# A nanobody against an alphaproteobacterial ABM domain

A tyrosine on one of the target's helices sits at the heart of this site, with side chains from the nanobody's CDR3 gathered around its ring. The target is an ABM domain-containing protein from Alphaproteobacteria. All structures and binding effects described here come from prediction, not from the bench.

Target sequence: MANNKPKLFLFAVIQVKPEYFSAAKAALDEIIQPTLQEPGCHVFSAFVSKDRSDTLHLFECFENEDALNAHYAQDYTTSVFKKYETWLSAPVEVTKMYASSQVSWEQFHA

Starting nanobody: QVQLVESGGGLVQPGGSLRLSCAASGFTFSRAKMTWVRQAPGKGPEWIADIEGDEPSFRDDSTKGRFTISRDNAKNTLYLQMTSLKPEDTALYYCTALDSIDDTGTRFQLYRGPGTQVTVSS

A model of the two together, with the target as the first chain:
């Protein structure tokens, strides 16, 4: 039954105070590898904004909500959120999505 | 200033019961998804159960029949009632709050408490 459900995709926007941008990017970069090793993580990619020097973006894909819960439970995840309490200029903004079709999803299947 | 403070841990014999509490302040407790997580020594964190609104869910059936998650929004407190405890349940238990900052559910912050130790031993 879980295999028939669409994967859970996320876009995240992370707005950082200018003086903390390098630190925020470094903290995010450090959790990429451990996040990708989580059984339910399919995609976890970080990007810098082309046009906004203080903005980071994430494109993420998890098997389901339970996999996202497991990710939020990790020490490295909660550590980043704790640092971000003082480093971000706004709360993290997340959009949850499903692929519009199976063909769209297949582009991200590793 | 957000605070999450767990209590109710301790030493208990196998088969015993404990009720954990997580007292919250500094955010709108009732709109947050609250989660209990445990971490045994040398192991990674393991989420156990969460509650969003009045809807609980559990990671798996092994704890679902023995543990009950609940919240009291008037007291800003999350609970975990544990029964039939086993040595394998020995861990640091802490709560997390995924606080939706607005009504859209797109902006949020994640908070973690320091935890309370549960030790199940003969």
């Amino acid at each position: 039954m879980a295999n028939n459900k669409p994967k859970l995709f996320l876009f995240a926007v992370i707005q950082v105070k200018p003086e903390y941008f390098s630190a925020a990017k470094a903290a995010l970069d450090e959790i990429i590898q451990p996040t990708l090793q989580e059984p339910g993580c399919h995609v976890f990619s970080a990007f810098v904004s082309k046009d906004r020097s203080d903005t980071l973006h994430l494109f993420e894909c998890f098997e389901n909500e339970d996999a996202l819960n497991a990710h939020y439970a990790q020490d490295y995840t909660t550590s980043v959120f704790k640092k971000y309490e003082t480093w971000l200029s706004a709360p993290v903004e997340v959009t949850k999505m499903y692929a519009s079709s199976q063909v769209s999803w297949e582009q991200f299947h590793a | 200033q957000v605070q999450l403070v767990e209590s109710g841990g301790g030493l208990v014999q196998p088969g015993g019961s404990l009720r954990l509490s997580c007292a919250a302040s500094g955010f709108t407790f009732s709109r947050a998804k609250m989660t209990w997580v445990r971490q045994a020594p040398g192991k990674g964190p393991e989420w156990i159960a969460d509650i969003e609104g009045d809807e609980p869910s559990f990671r798996d059936d092994s704890t679902k029949g023995r543990f009950t998650i609940s919240r009291d929004n008037a007291k800003n407190t999350l609970y975990l009632q544990m029964t039939s405890l086993k040595p394998e349940d020995t861990a640091l238990y802490y709560c997390t709050a995924l606080d939706s900052i607005d009504d859209t559910g797109t902006r949020f912050q994640l908070y973690r408490g320091p935890g309370t130790q549960v030790t199940v031993s003969s």

Numbering is sequential along each chain, with no antibody scheme applied. The tyrosine is target Y72, which forms a hydrophobic patch with F81 and V94. CDR3 covers this patch and pairs with the target strand at V92 to V94, while the framework, CDR1 and CDR2 meet the largely helical stretch from target D66 to T78.

## The aromatic patch and the helix beside it

Round 1 makes L110->I in CDR3, where the leucine rests on target Y72 and F81. If we introduce this mutation, the prediction is much looser binding. Isoleucine still reaches both rings, but the framework loses contacts with target D75 and A70. Branching next to the backbone may alter how the whole nanobody sits.

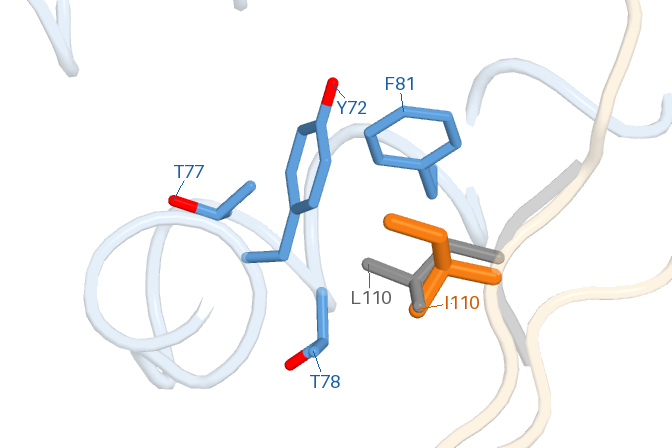
L110->I beside target Y72, T78 and F81, with the old side chain gray, the new one orange and target residues blue. Here and below, any dashes link polar atoms that lie close in one sampled model; a bond that most other predictions lack is treated as absent in the text.

Round 2 makes K33->P in CDR1, replacing a lysine that hydrogen-bonds to target N69. Predicted affinity falls sharply, and the variant cannot be placed reliably on the target. Proline cannot donate that bond and also constrains the backbone, so either effect could be responsible.

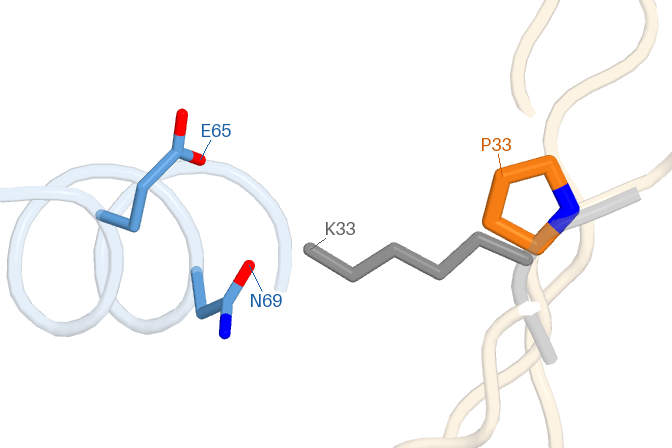
K33->P laid onto the earlier design's pose, with target E65 and N69.

Round 3 makes L98->Y, at a CDR3 leucine lying against target Y72. Versus the running best, still the starting design, it is predicted to bind worse. The tyrosine keeps that contact and binder F108 gains packing on target V92, but framework P45 leaves target D75. The larger ring may be awkward to accommodate.

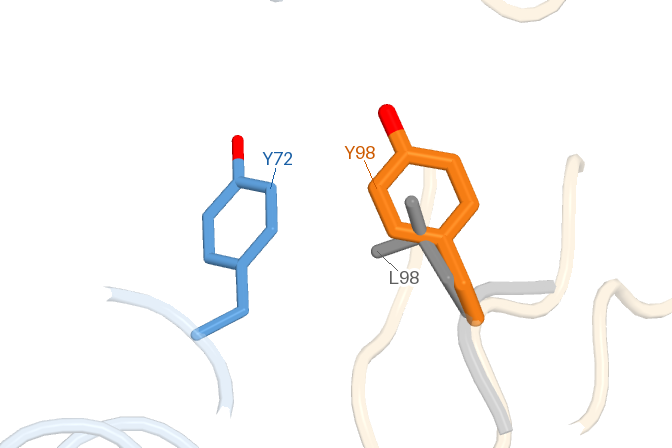
L98->Y next to target Y72.

Round 4 makes R107->M in CDR3, where the arginine lies along target E93 and forms a salt bridge with it. For this binder, the mutation is expected to hinder binding. Methionine takes up the kind of position F108 holds in the starting design, against target Y72, F81 and V94, with its backbone bonded to V92. The backbone bond to target V94 passes from binder T106 to G105, and binder I101 leaves target P91. This looks like a slip in register, perhaps because a greasy side chain at 107 is drawn into the patch.

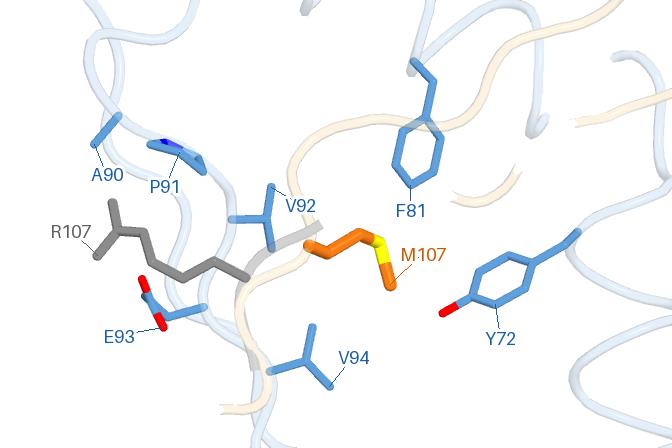
R107->M among target Y72, F81 and A90 to V94.

Round 5 makes D50->E in CDR2, lengthening an aspartate that hydrogen-bonds to target N69. With this mutation in place, computed binding holds steady. Glutamate makes the same bond, so the extra reach seems to offer little, and the aspartate stays.

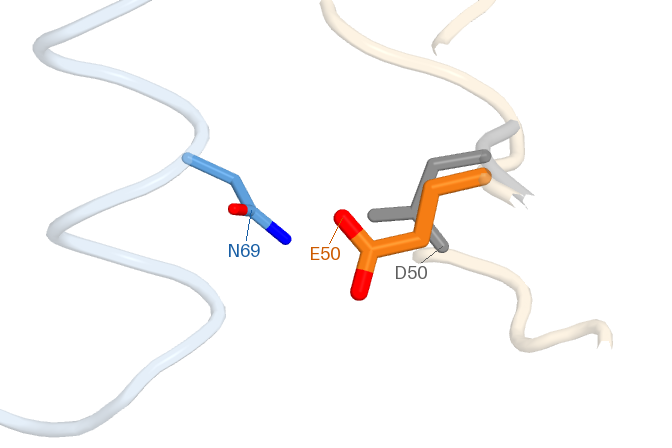
D50->E beside target N69.

## Along CDR3

Round 6 makes L110->V, returning to the leucine on target Y72 and F81. Predicted affinity is far lower, and no dependable bound arrangement emerges. Valine and isoleucine both branch at the beta carbon, which suggests that this position needs leucine's shape as well as its hydrophobicity.

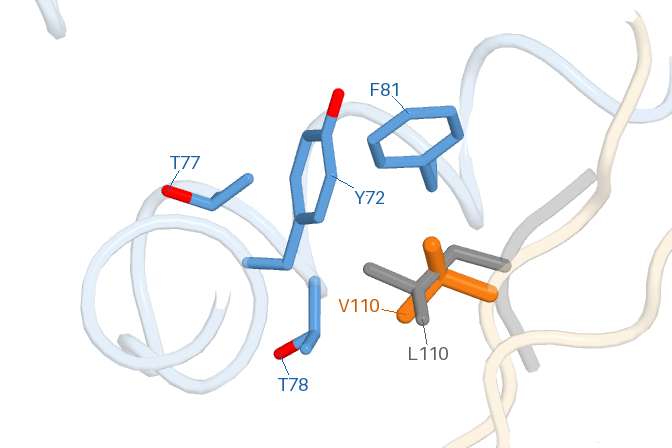
L110->V with target Y72, T77, T78 and F81.

Round 7 makes T104->D, at a CDR3 threonine with no lasting hold on the target. Against the running best, it is predicted to bind about equally well. Aspartate finds no regular partner either, which probably explains why the charge is tolerated. It is not carried forward.

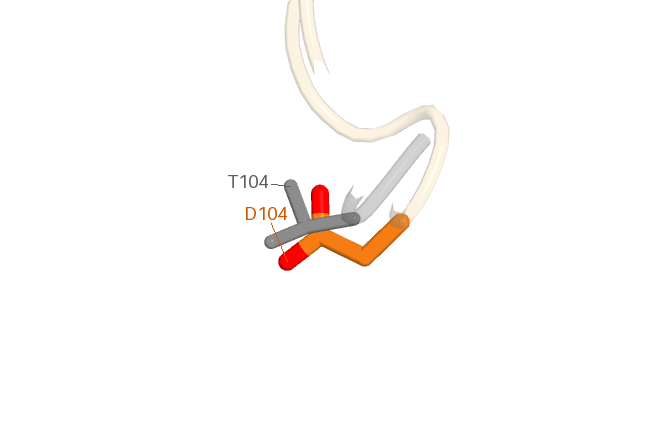
T104->D, with no target residue near enough to draw.

Round 8 makes Y111->K, where the binder's tyrosine leans on target E85. In the prediction, this hinders binding severely and leaves the nanobody's placement uncertain. Lysine beside glutamate looks attractive on paper, but the ring may supply packing or loop support that a flexible charged chain cannot.

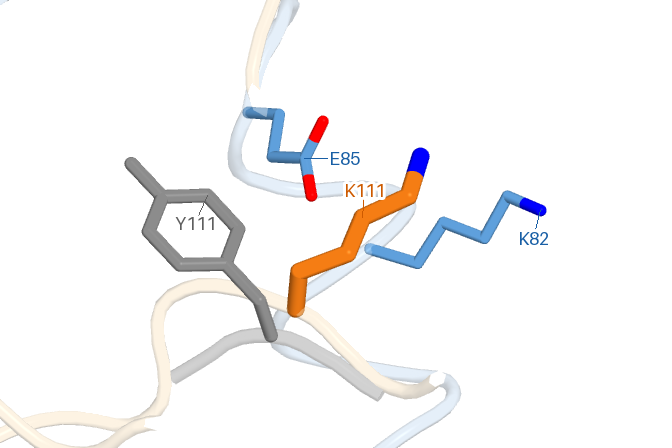
Y111->K overlaid on the earlier design's pose, near target K82 and E85.

## CDR2 and the acidic end of the helix

Round 9 makes S57->K, at a CDR2 serine that has no consistent contact with the target. If we introduce the lysine, we see tighter predicted binding. K57 forms a salt bridge with target D66, and its length and charge presumably let it use an acidic surface that serine cannot reach. This design becomes the running best.

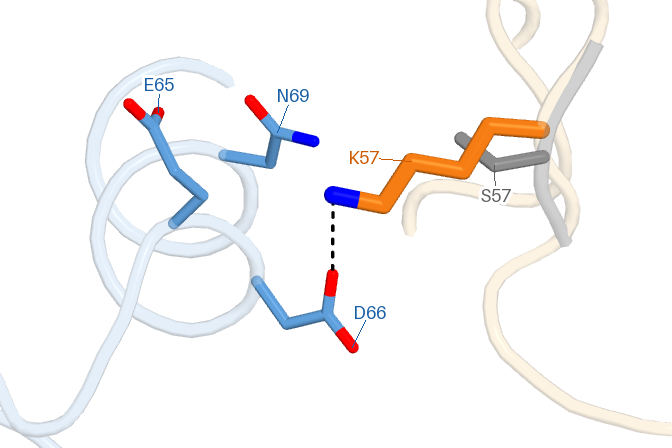
S57->K with target E65, D66 and N69.

Round 10 adds D50->T, at the binder aspartate that hydrogen-bonds to target N69. Computed affinity goes up, and the mutation is kept alongside K57. Threonine only grazes N69, while binder L110 gains packing on target T78 and binder R107 loses its salt bridge to target E93. These contacts do not readily explain the gain. Since glutamate was neutral here, one possibility is that removing negative charge helps near target E65 and D66.

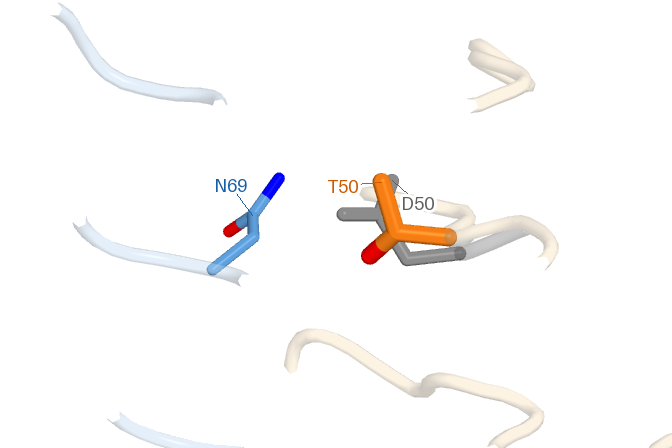
D50->T beside target N69.

## The target strand and the loop leading into it

Round 11 tries Y111->K on the design carrying K57 and T50, again replacing the ring that rests on target E85. Versus the running best, it is predicted to bind far worse, with no trustworthy placement. The same result in both backgrounds strengthens the case that the tyrosine supplies something lysine lacks.

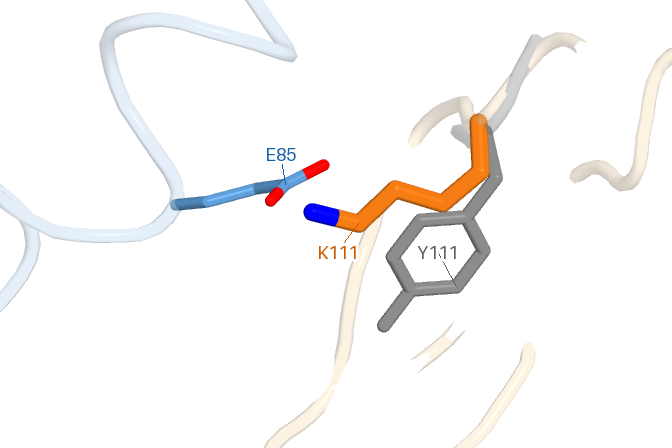
Y111->K superimposed on the earlier design's pose, with target E85.

Round 12 makes Q109->W in CDR3, where glutamine hydrogen-bonds to the backbone of target F81. For this binder, the mutation helps predicted binding. Tryptophan gives up that bond and spreads across target E85, L88, A90 and P91, while binder L110 loses its contact with target T78. Covering this largely nonpolar ledge probably more than repays the lost bond. W109 joins the running best.

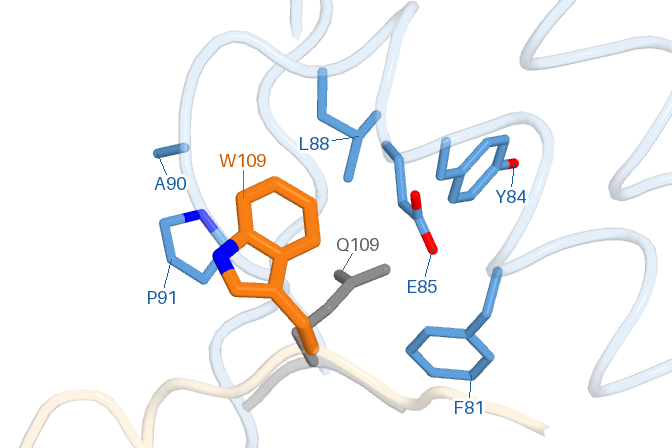
Q109->W among target F81, Y84, E85, L88, A90 and P91.

Round 13 makes R107->K, at the binder arginine that lies against target E93 and, in the current model, again forms a salt bridge with it. When we put lysine there, predicted binding is about unchanged. It keeps the packing without the bridge, so the bridge itself seems dispensable. Set beside methionine, this suggests that a charged side chain helps hold the loop in register. Arginine is retained.

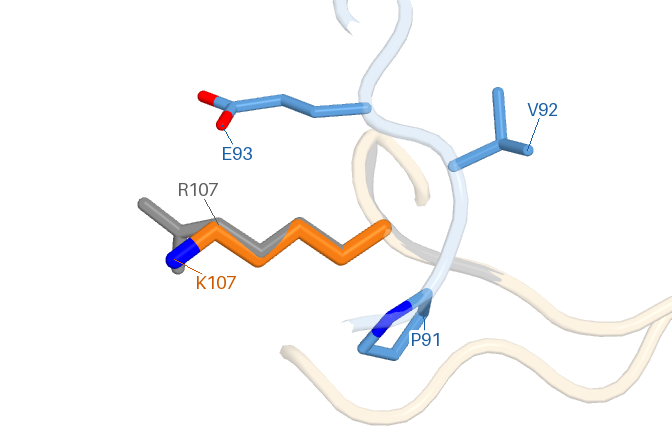
R107->K alongside target P91, V92 and E93.

Round 14 makes F108->M, at the binder ring that nestles against target Y72, F81 and V94 while its backbone pairs with V92. Modelled affinity drops, so phenylalanine stays. Methionine keeps all the same partners, leaving the loss unexplained by contacts alone. A rigid, flat ring plausibly fits these aromatic neighbours better than a flexible chain.

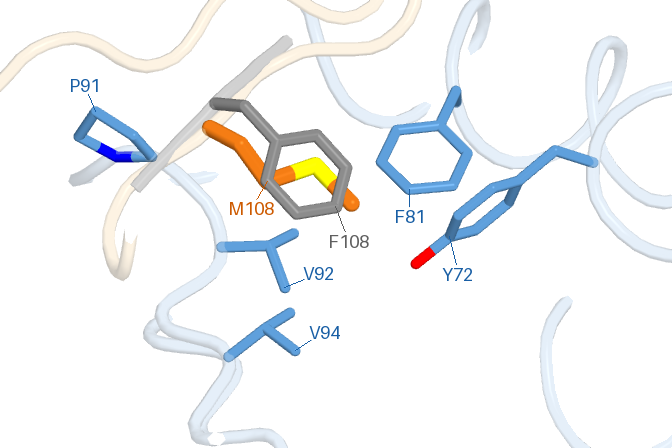
F108->M with target Y72, F81, V92 and V94.

Round 15 makes T106->S, where the binder's threonine touches target E93 and pairs through its backbone with V94. Compared with the running best, it is expected to bind about as well. Serine loses the packing but preserves the backbone bond, which is probably the more important interaction. The mutation is not adopted.

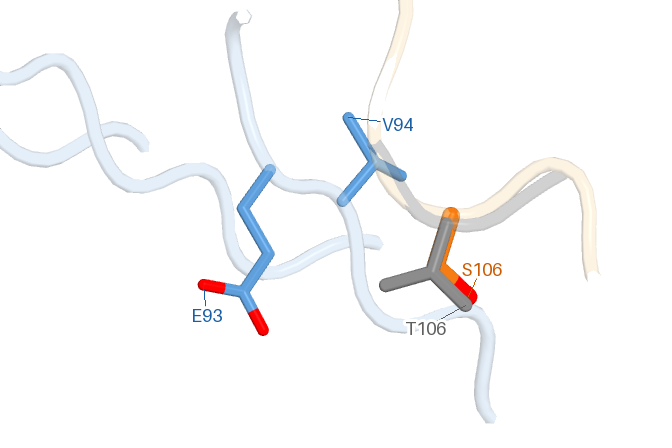
T106->S next to target E93 and V94.

Round 16 makes W109->Y, at the binder tryptophan covering target E85, L88, A90 and P91. Here the mutation hinders predicted binding, and tryptophan stays. Tyrosine reaches L88 and P91 but loses E85 and A90. Taken with the glutamine result, this suggests that the breadth of the ring system matters.

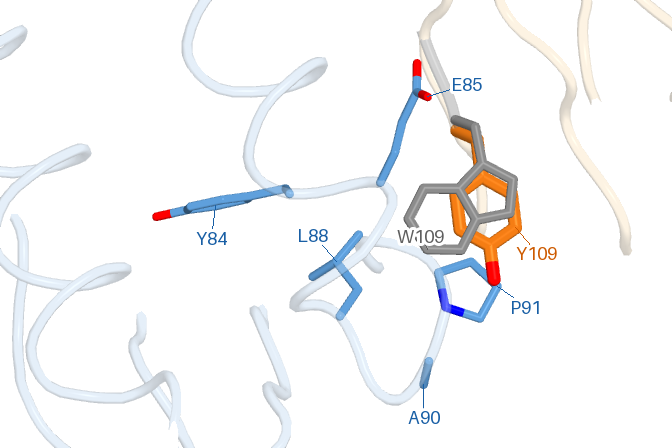
W109->Y among target Y84, E85, L88, A90 and P91.

## The whole interface

The overall best design carries D50->T, S57->K and Q109->W. It is predicted to bind far better than the starting nanobody, and its interface is modelled with confidence.

Final nanobody: QVQLVESGGGLVQPGGSLRLSCAASGFTFSRAKMTWVRQAPGKGPEWIATIEGDEPKFRDDSTKGRFTISRDNAKNTLYLQMTSLKPEDTALYYCTALDSIDDTGTRFWLYRGPGTQVTVSS

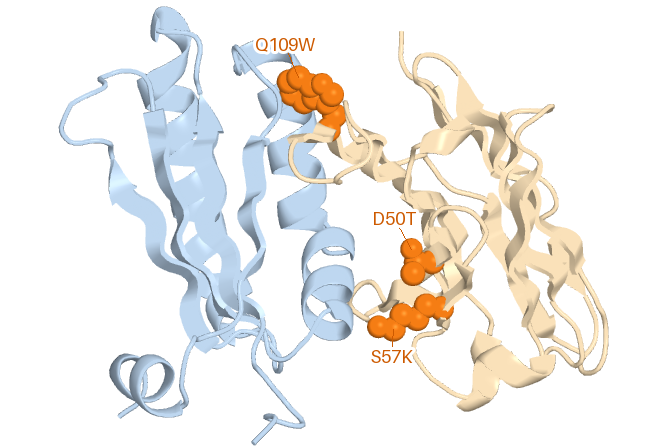
The final complex, with the target pale blue, the binder pale orange and the changed side chains T50, K57 and W109 as orange spheres.

The predictions favor a closely fitted hydrophobic core around target Y72 and F81, made of binder L98, F108 and L110. Beside it, they favor a broad tryptophan at binder 109 over target L88 to P91, and tyrosine at 111 against target E85. Along the target strand, the backbone pairing of binder 106 and 108 appears worth preserving, with threonine or serine at 106 and arginine or lysine at 107.

At the acidic end of the helix, they favor lysines at binder 33 and 57, which pair with target E65 and D66 in the final model, and a neutral threonine over an acid at 50. Framework residues including Q39, P45, W47 and R112 also contact the target, though no round tests them.

The changes to avoid, on these predictions, are beta-branched residues at binder 110, proline at 33 and lysine at 111. Less costly but still disfavored are tyrosine at 98, tyrosine in place of tryptophan at 109, and methionine at 107 or 108.